# Binder mutations against a Halomicrobium winged helix-turn-helix protein

The target is a winged helix-turn-helix domain-containing protein from Halomicrobium.

Target sequence: MKQENAPKQSTEDLLEILADPRRRFVLSHLSRNGPATLYELSSRLAEVEDVDSAADCPDSLTTQLYHVHLPKLEEAGLITYDPVNHDVEPVDIDDERISGLLRLASEADDVSE

Starting minibinder: SIEKLEYDKEKGTITITTEKGVTATLPASFALGVAKALKKSGDESVLEPLEEEDAEILIALADNADKIEELLNA

The two are predicted to dock like this:
């Protein structure tokens, strides 16, 4: 085997990850509250997005987190996911580079309004 | 400044290439939002932990926010 260390995420890779507000929500939630289950994340996301008037529901959000967002976050080395217990744990996301980019990405949403 | 700024409307991405040849591709509306946020705040603290090439990308976005906006609105 040539190399076993996970590659360091580039800023471009992180910004692509952080371009999605649902992925930003997951990282912010884990940073603030620590590990959470898939279902806790989807329930809190549904509350934030006010899905009463949207096409997405909690089950749809759970499906999107499970199939799209959590896999992308795990591939980038930002979380670990336990598919047996559905536990999501953060990986060093309090790092200055990651937290700074997350804040910048969140401010980008505010400026665009 | 920059060498190249491209908008791929089908993918919805912006590709920026700096004068030193550093290239990045980002979702277009997000790239504009980041560029405006960094230009408006002037808060360069986000750049401190970054590699030089990575900081160069963010600076190039901020410096070219108006051009990016024109491309997306064209």
């Amino acid at each position: 085997m040539k190399q076993e260390n996970a590659p360091k995420q580039s800023t471009e890779d992180l910004l692509e990850i952080l371009a999605d507000p649902r992925r930003r929500f997951v990282l912010s939630h884990l940073s603030r509250n620590g590990p959470a289950t898939l279902y806790e994340l989807s329930s809190r996301l549904a509350e934030v997005e006010d899905v009463d008037s949207a096409a997405d529901c909690p089950d749809s959000l759970t499906t999107q987190l499970y199939h799209v967002h959590l896999p992308k976050l795990e591939e980038a080395g930002l979380i670990t996911y336990d598919p047996v217990n559905h536990d999501v744990e953060p990986v060093d996301i309090d790092d200055e580079r990651i937290s700074g980019l997350l804040r910048l990405a969140s401010e980008a949403d505010d400026v665009s309004e | 400044s920059i060498e190249k700024l491209e908008y791929d409307k089908e993918k919805g991405t912006i590709t920026i290439t700096t004068e030193k040849g550093v290239t990045a591709t980002l979702p277009a509306s997000f790239a504009l939002g980041v560029a405006k946020a960094l230009k408006k705040s002037g808060d360069e603290s986000v750049l401190e932990p970054l590699e030089e090439e990575d900081a160069e990308i963010l600076i190039a976005l901020a410096d070219n926010a108006d051009k990016i906006e024109e491309l997306l609105n064209a």

Every structure and every effect on binding described here is computed, not measured.

## Trial 1

The starting binder receives L26I/S29H/G33P/K40R. Its L26 packs against target L15, G33 grazes target A108, and S29 and K40 have no stable partners.

The set is predicted to be beneficial and becomes the parent. I26 keeps the L15 contact, while P33 and A37 now rest on A108. Fuller nonpolar coverage of this small target residue may help, though no mutation is tested alone.

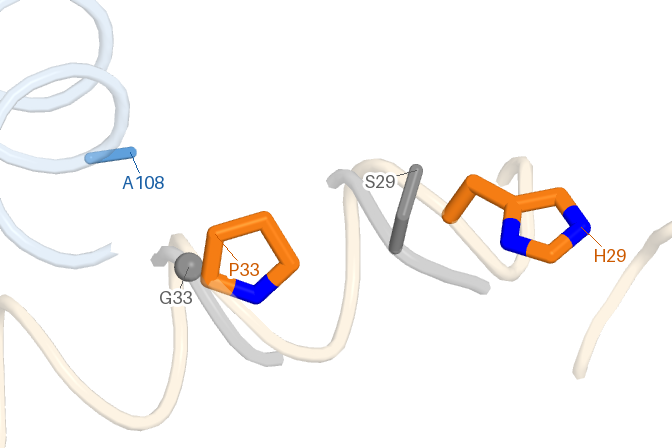
G33P and S29H with target A108, showing old side chains in gray, new ones in orange and the target in blue. These views use one predicted model apiece and draw its polar contacts as dashes; the text follows the consensus of the predictions, so the two can differ.

## Trial 2

I26L/P49V/D54L alters residues that touch target L15, E96/R97 and T11, respectively.

The prediction is deleterious. L54 reaches target L15, but F30 loses it, and V49 gives up R97. The added leucine may disturb existing packing.

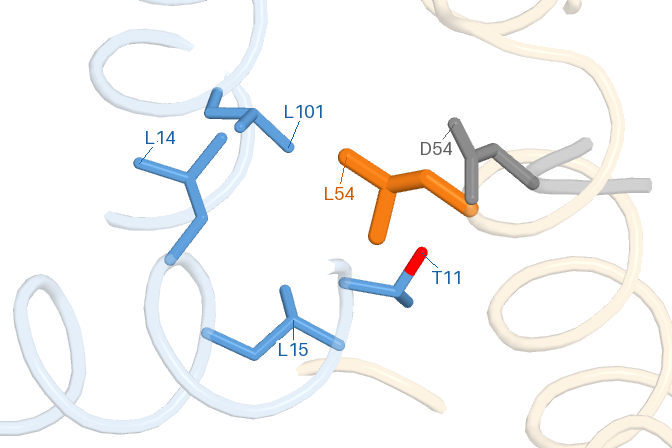
D54L with target T11, L14, L15 and L101.

## Trial 3

L38Y/P49W places aromatic rings where L38 brushes target L104 and P49 lies against target E96 and R97.

This is predicted to be strongly deleterious. Both rings make contact, but V46 loses target L101 and L58 loses target T11, suggesting that the bulk displaces neighbors.

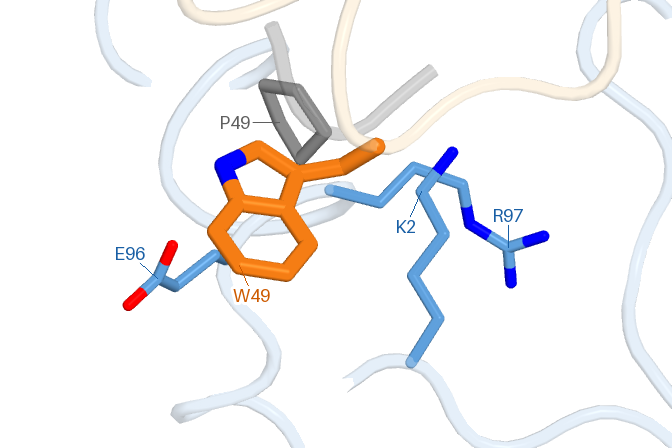
P49W with target K2, E96 and R97.

## Trial 4

P27G/P49G removes prolines that touch target E16/A19 and E96/R97, respectively.

A strongly deleterious effect is predicted. G27 has no lasting contact and G49 only faint ones. Lost packing or a looser backbone could be responsible, and the pair does not reveal which site matters.

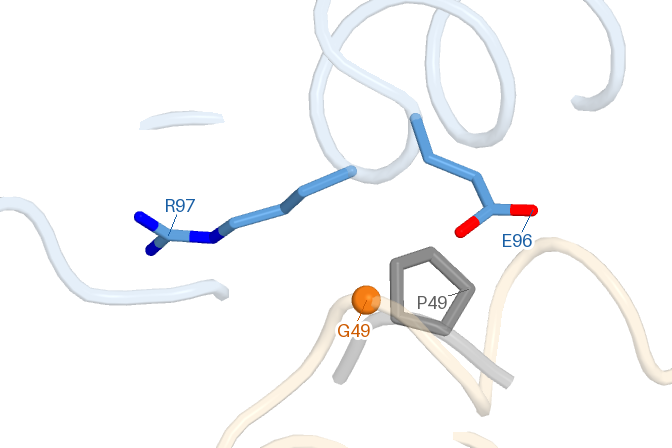
P49G with target E96 and R97.

## Trial 5

In T23Y/L58F, the old threonine skims target E12 and the leucine packs on target T11 and L104.

The pair is predicted to be neutral and is not kept. Y23 finds no partner, while F58 also reaches target L15 and L101. There seems to be room for a ring, without a net gain.

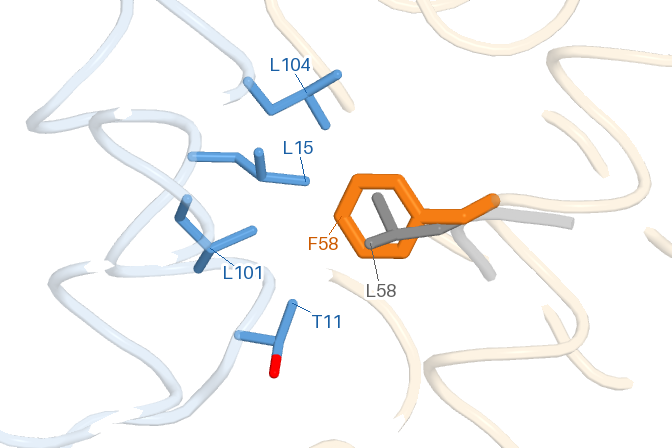
L58F with target T11, L15, L101 and L104.

## Trial 6

Next comes F30L/L38I/S41R/S45E. F30 sits against target L15, L18, A19 and A105, while the others lightly touch target L104, E107 and R103, respectively.

The predicted effect is strongly deleterious. L30 no longer reaches L18 or A105, probably leaving this hydrophobic patch underfilled. R41 forms a salt bridge with E107 but also approaches the like-charged R103.

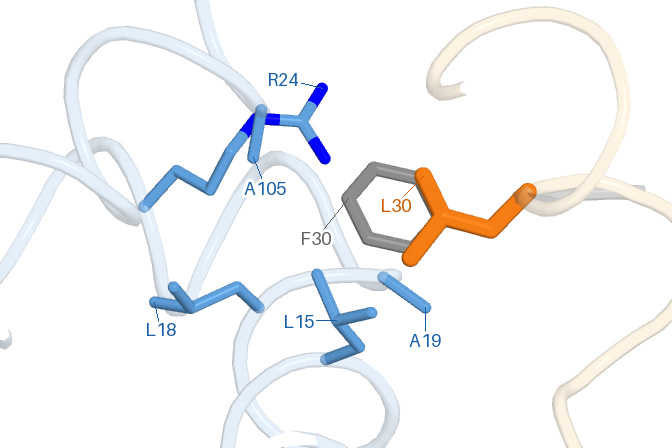
F30L with target L15, L18, A19, R24 and A105.

## Trial 7

A24V/P49M/L50I/D54L changes residues that contact target E12, E96/R97, R97 and T11, in that order.

These mutations are predicted to be strongly deleterious. I50 and L54 reach target L101, but P27 loses target E16 and L58 loses T11. Both variants carrying D54L fare poorly, hinting that this site prefers a polar group.

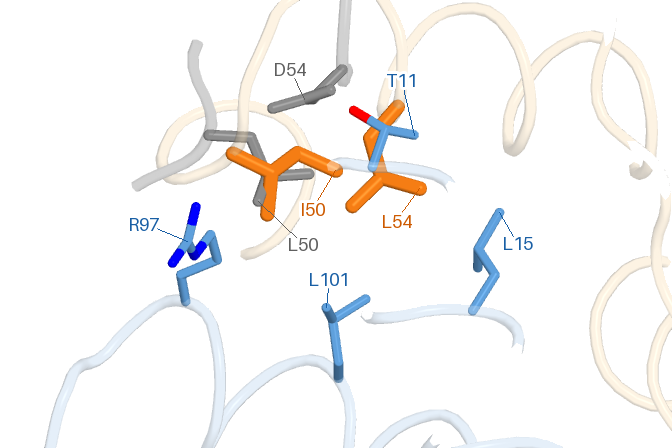
D54L and L50I with target T11, L15, R97 and L101.

## Trial 8

K36E/L50F replaces a lysine lying on target V111 and a leucine lying on target R97.

The prediction is neutral, so the parent stays. F50 adds target L101, while E36 loses V111 and V34 loses target L104. Gains and losses may cancel.

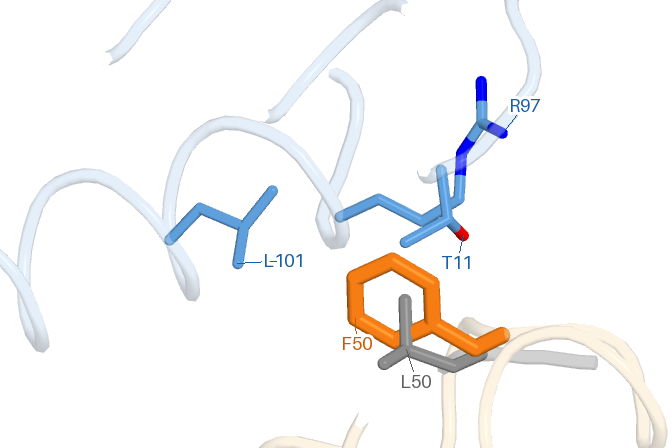
L50F with target T11, R97 and L101.

## Trial 9

In T25R/P33Y/V46P/D54N, the backbone of T25 starts out hydrogen-bonded to target E12. P33 touches target A108, V46 target G100, L101 and L104, and D54 target T11.

The combination is predicted to be strongly deleterious. R25, Y33 and N54 keep their partners, but P46 retains only G100. Proline may cost hydrophobic packing and strain the binder's second helix.

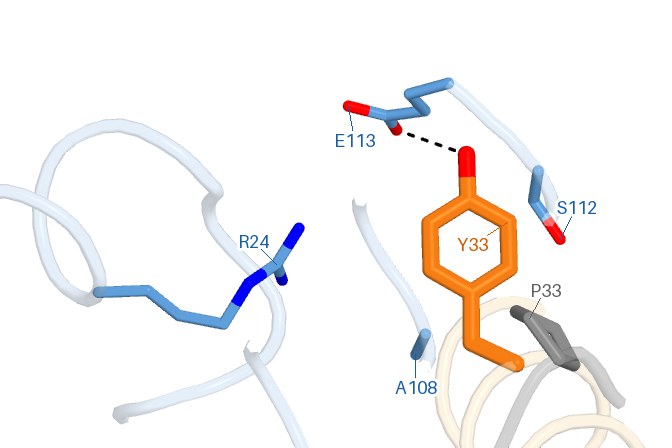
P33Y with target R24, A108, S112 and E113.

## Trial 10

V34E/K36W changes the residues resting on target L104 and V111, respectively.

The outcome is predicted to be strongly deleterious, and the binder cannot be placed reliably. A carboxylate against the leucine is a plausible cause, since burying charge is costly, but the tryptophan may contribute.

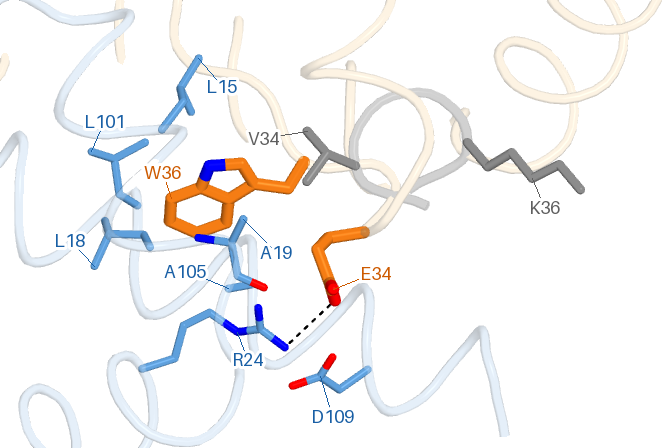
V34E and K36W with target L15, L18, A19, R24, L101, A105 and D109.

## Trial 11

P33R/K36L/E69R replaces P33 on target A108, K36 on target V111, and E69, which has no regular partner.

The predicted effect is beneficial, making this the new parent. R33 keeps A108 and forms a salt bridge with target E113, which also hydrogen-bonds to H29 and touches L32. L36 covers V111. Engaging the target's acidic C-terminus probably helps, though the mutations share the credit.

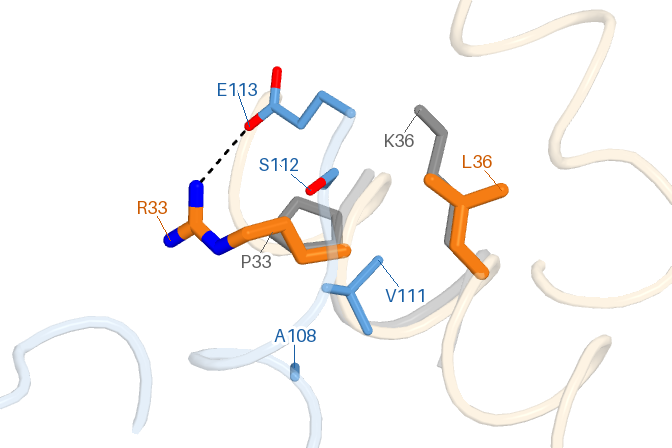
P33R and K36L with target A108, V111, S112 and E113.

## Trial 12

F30I/R33N/L36V shortens the side chains on the target's L15 patch, on A108/E113 and on V111, respectively.

This is predicted to be deleterious. I30 keeps the phenylalanine's partners, but N33, H29 and L32 all lose E113, and V36 loses V111. The shorter residues apparently cannot reach the target's tail.

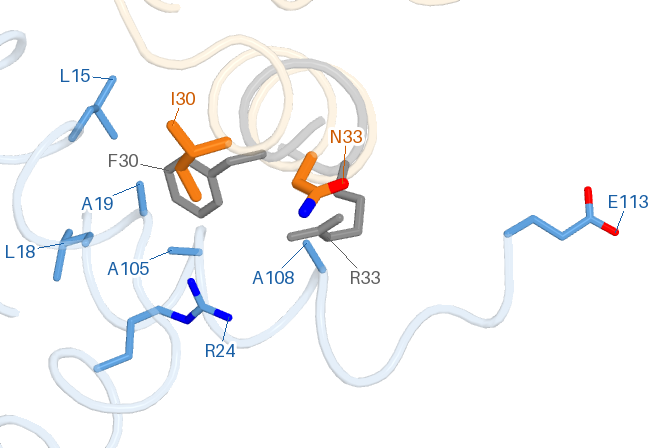
F30I and R33N with target L15, L18, A19, R24, A105, A108 and E113.

## Trial 13

R33Y/R40A removes the arginine paired with target E113 and another that grazes target V111.

The prediction is strongly deleterious. Y33 touches target A108 and S112, but the contacts around E113 vanish, and binder D43 comes near the like-charged target E107. Losing positive charge without replacement likely hurts along this acidic stretch.

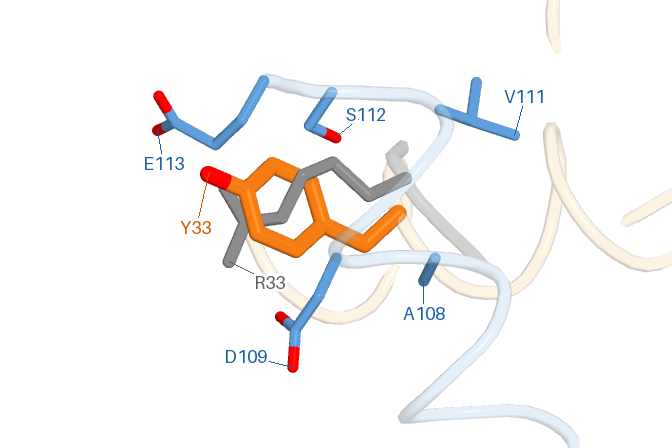
R33Y with target A108, D109, V111, S112 and E113.

## Trial 14

Before R33G/V34L/A37K/L38I, R33 engages target A108 and E113, A37 touches A108, and V34 and L38 touch target L104.

The set is predicted to be neutral and is not retained. The E113 contacts disappear again, but K37 pairs with target E107 and D54 with target R97. These salt bridges may compensate for the missing one.

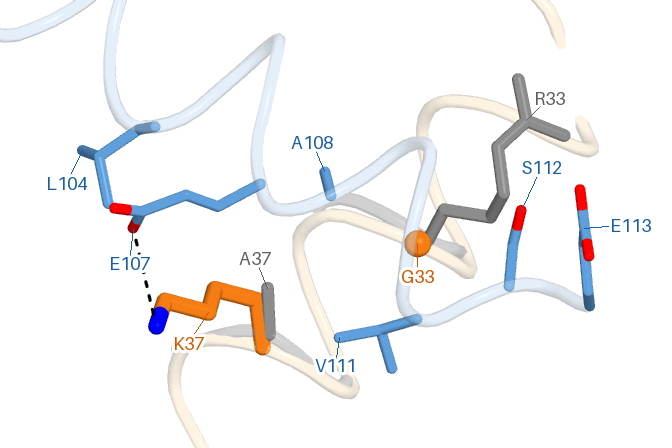
A37K and R33G with target L104, E107, A108, V111, S112 and E113.

## Trial 15

V34L/P49G enlarges the residue on target L104 and removes the proline against target E96 and R97.

A beneficial effect is predicted, and the variant becomes the parent. L34 stays on L104, while G49 makes only faint contact. E51 gains a salt bridge with target K8, and D54 with R97. Leucine may fit more snugly, or glycine may let those acids settle. P49G's tolerability here points toward P27G as the liability in trial 4.

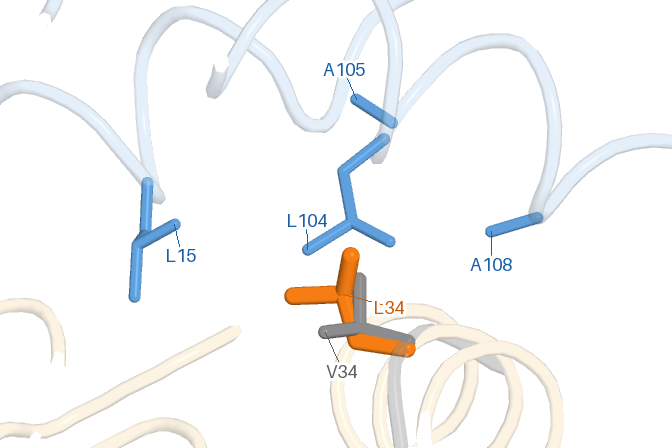
V34L with target L15, L104, A105 and A108.

## Trial 16

In F30Y/E53D/L58K/R69M, F30 starts on the target's L15 patch and L58 on target L104. E53 and R69 only brush target T11 and E113, respectively.

The change is predicted to be strongly deleterious, leaving no dependable model of the complex. A hydroxyl at 30 and a charge at 58 would both meet hydrophobic surface, which may explain the loss.

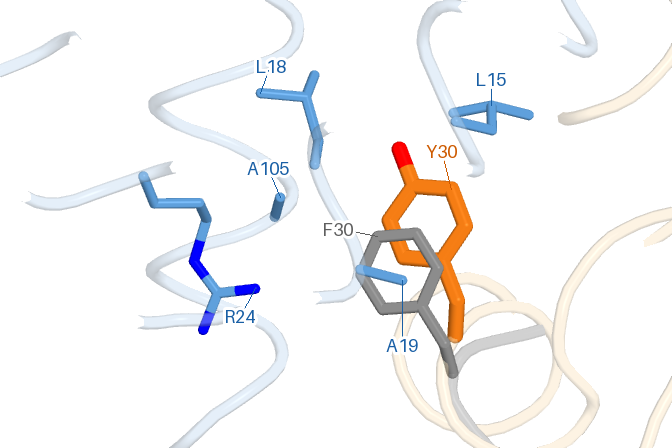
F30Y, overlaid on the parent's pose, with target L15, L18, A19, R24 and A105.

## Trial 17

E19S/E56S replaces binder glutamates that have no persistent target contact.

The pair is predicted to be deleterious. Neither serine engages the target, yet E51 loses target K8 and R97. Direct contacts at the mutated sites do not explain this.

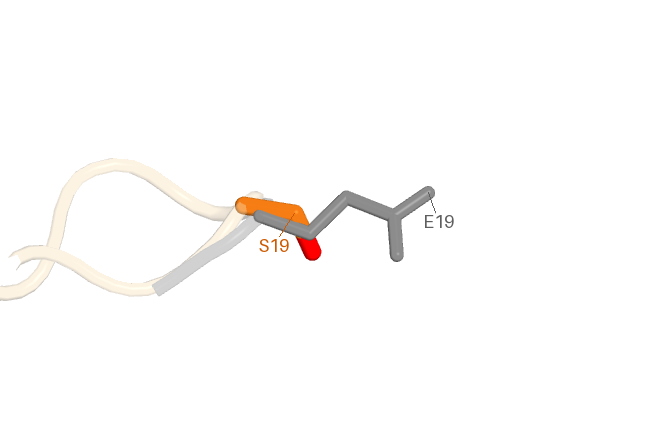
E19S, with no target residue near enough to draw.

## Trial 18

R33H/L34V/A37G/L58V trims R33 on target A108 and E113, A37 on A108, and both leucines on target L104.

The predicted result is strongly deleterious. H33 hydrogen-bonds to target D109, but the E113 contacts are lost, and V34 and G37 scarcely reach their partners. Thinner packing probably compounds the loss of the salt bridge.

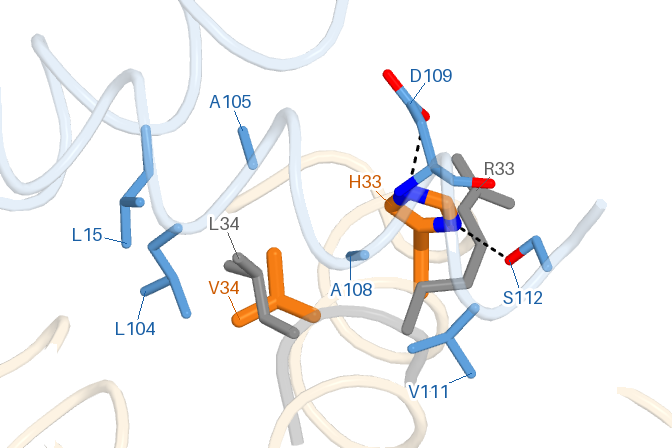
R33H and L34V with target L15, L104, A105, A108, D109, V111 and S112.

## The best design

The variant from trial 15 is best overall. It carries L26I/S29H/G33R/V34L/K36L/K40R/P49G/E69R relative to the start and is predicted to bind far better, with a confidently modelled interface.

Final sequence: SIEKLEYDKEKGTITITTEKGVTATIPAHFALRLALALKRSGDESVLEGLEEEDAEILIALADNADKIRELLNA

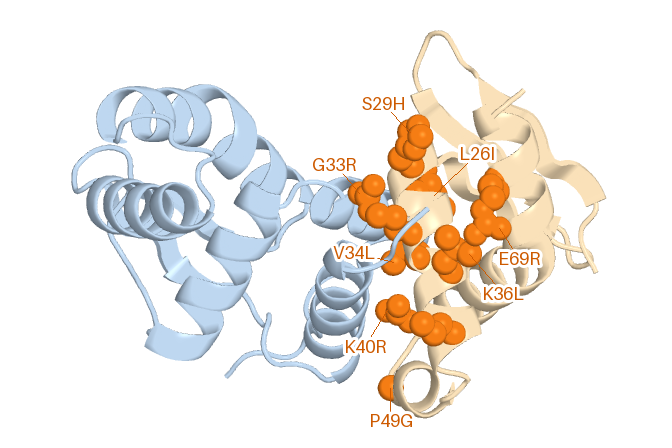
The final complex, with the target pale blue, the binder pale orange and side chains that differ from the start as orange spheres.

## What the target wants

The predictions favor a hydrophobic center. Binder F30 covers target L15, L18, A19 and A105, flanked by I26 and P27. Binder L34 and L58 meet target L104, while V46 and L50 cover target G100 and L101.

Around this center, they favor complementary polar groups. Binder R33 and H29 engage target E113, with L36 on target V111. Binder E51 and D54 pair with target K8 and R97, and D54 also hydrogen-bonds to target T11. The backbone of binder T25 bonds to target E12.

The predictions disfavor variants that replace F30, put charge at binder positions 34 or 58, remove P27, place proline at 46 or leucine at 54, or drop R33 without a compensating salt bridge. Because mutations always come in groups, each of these preferences remains an inference.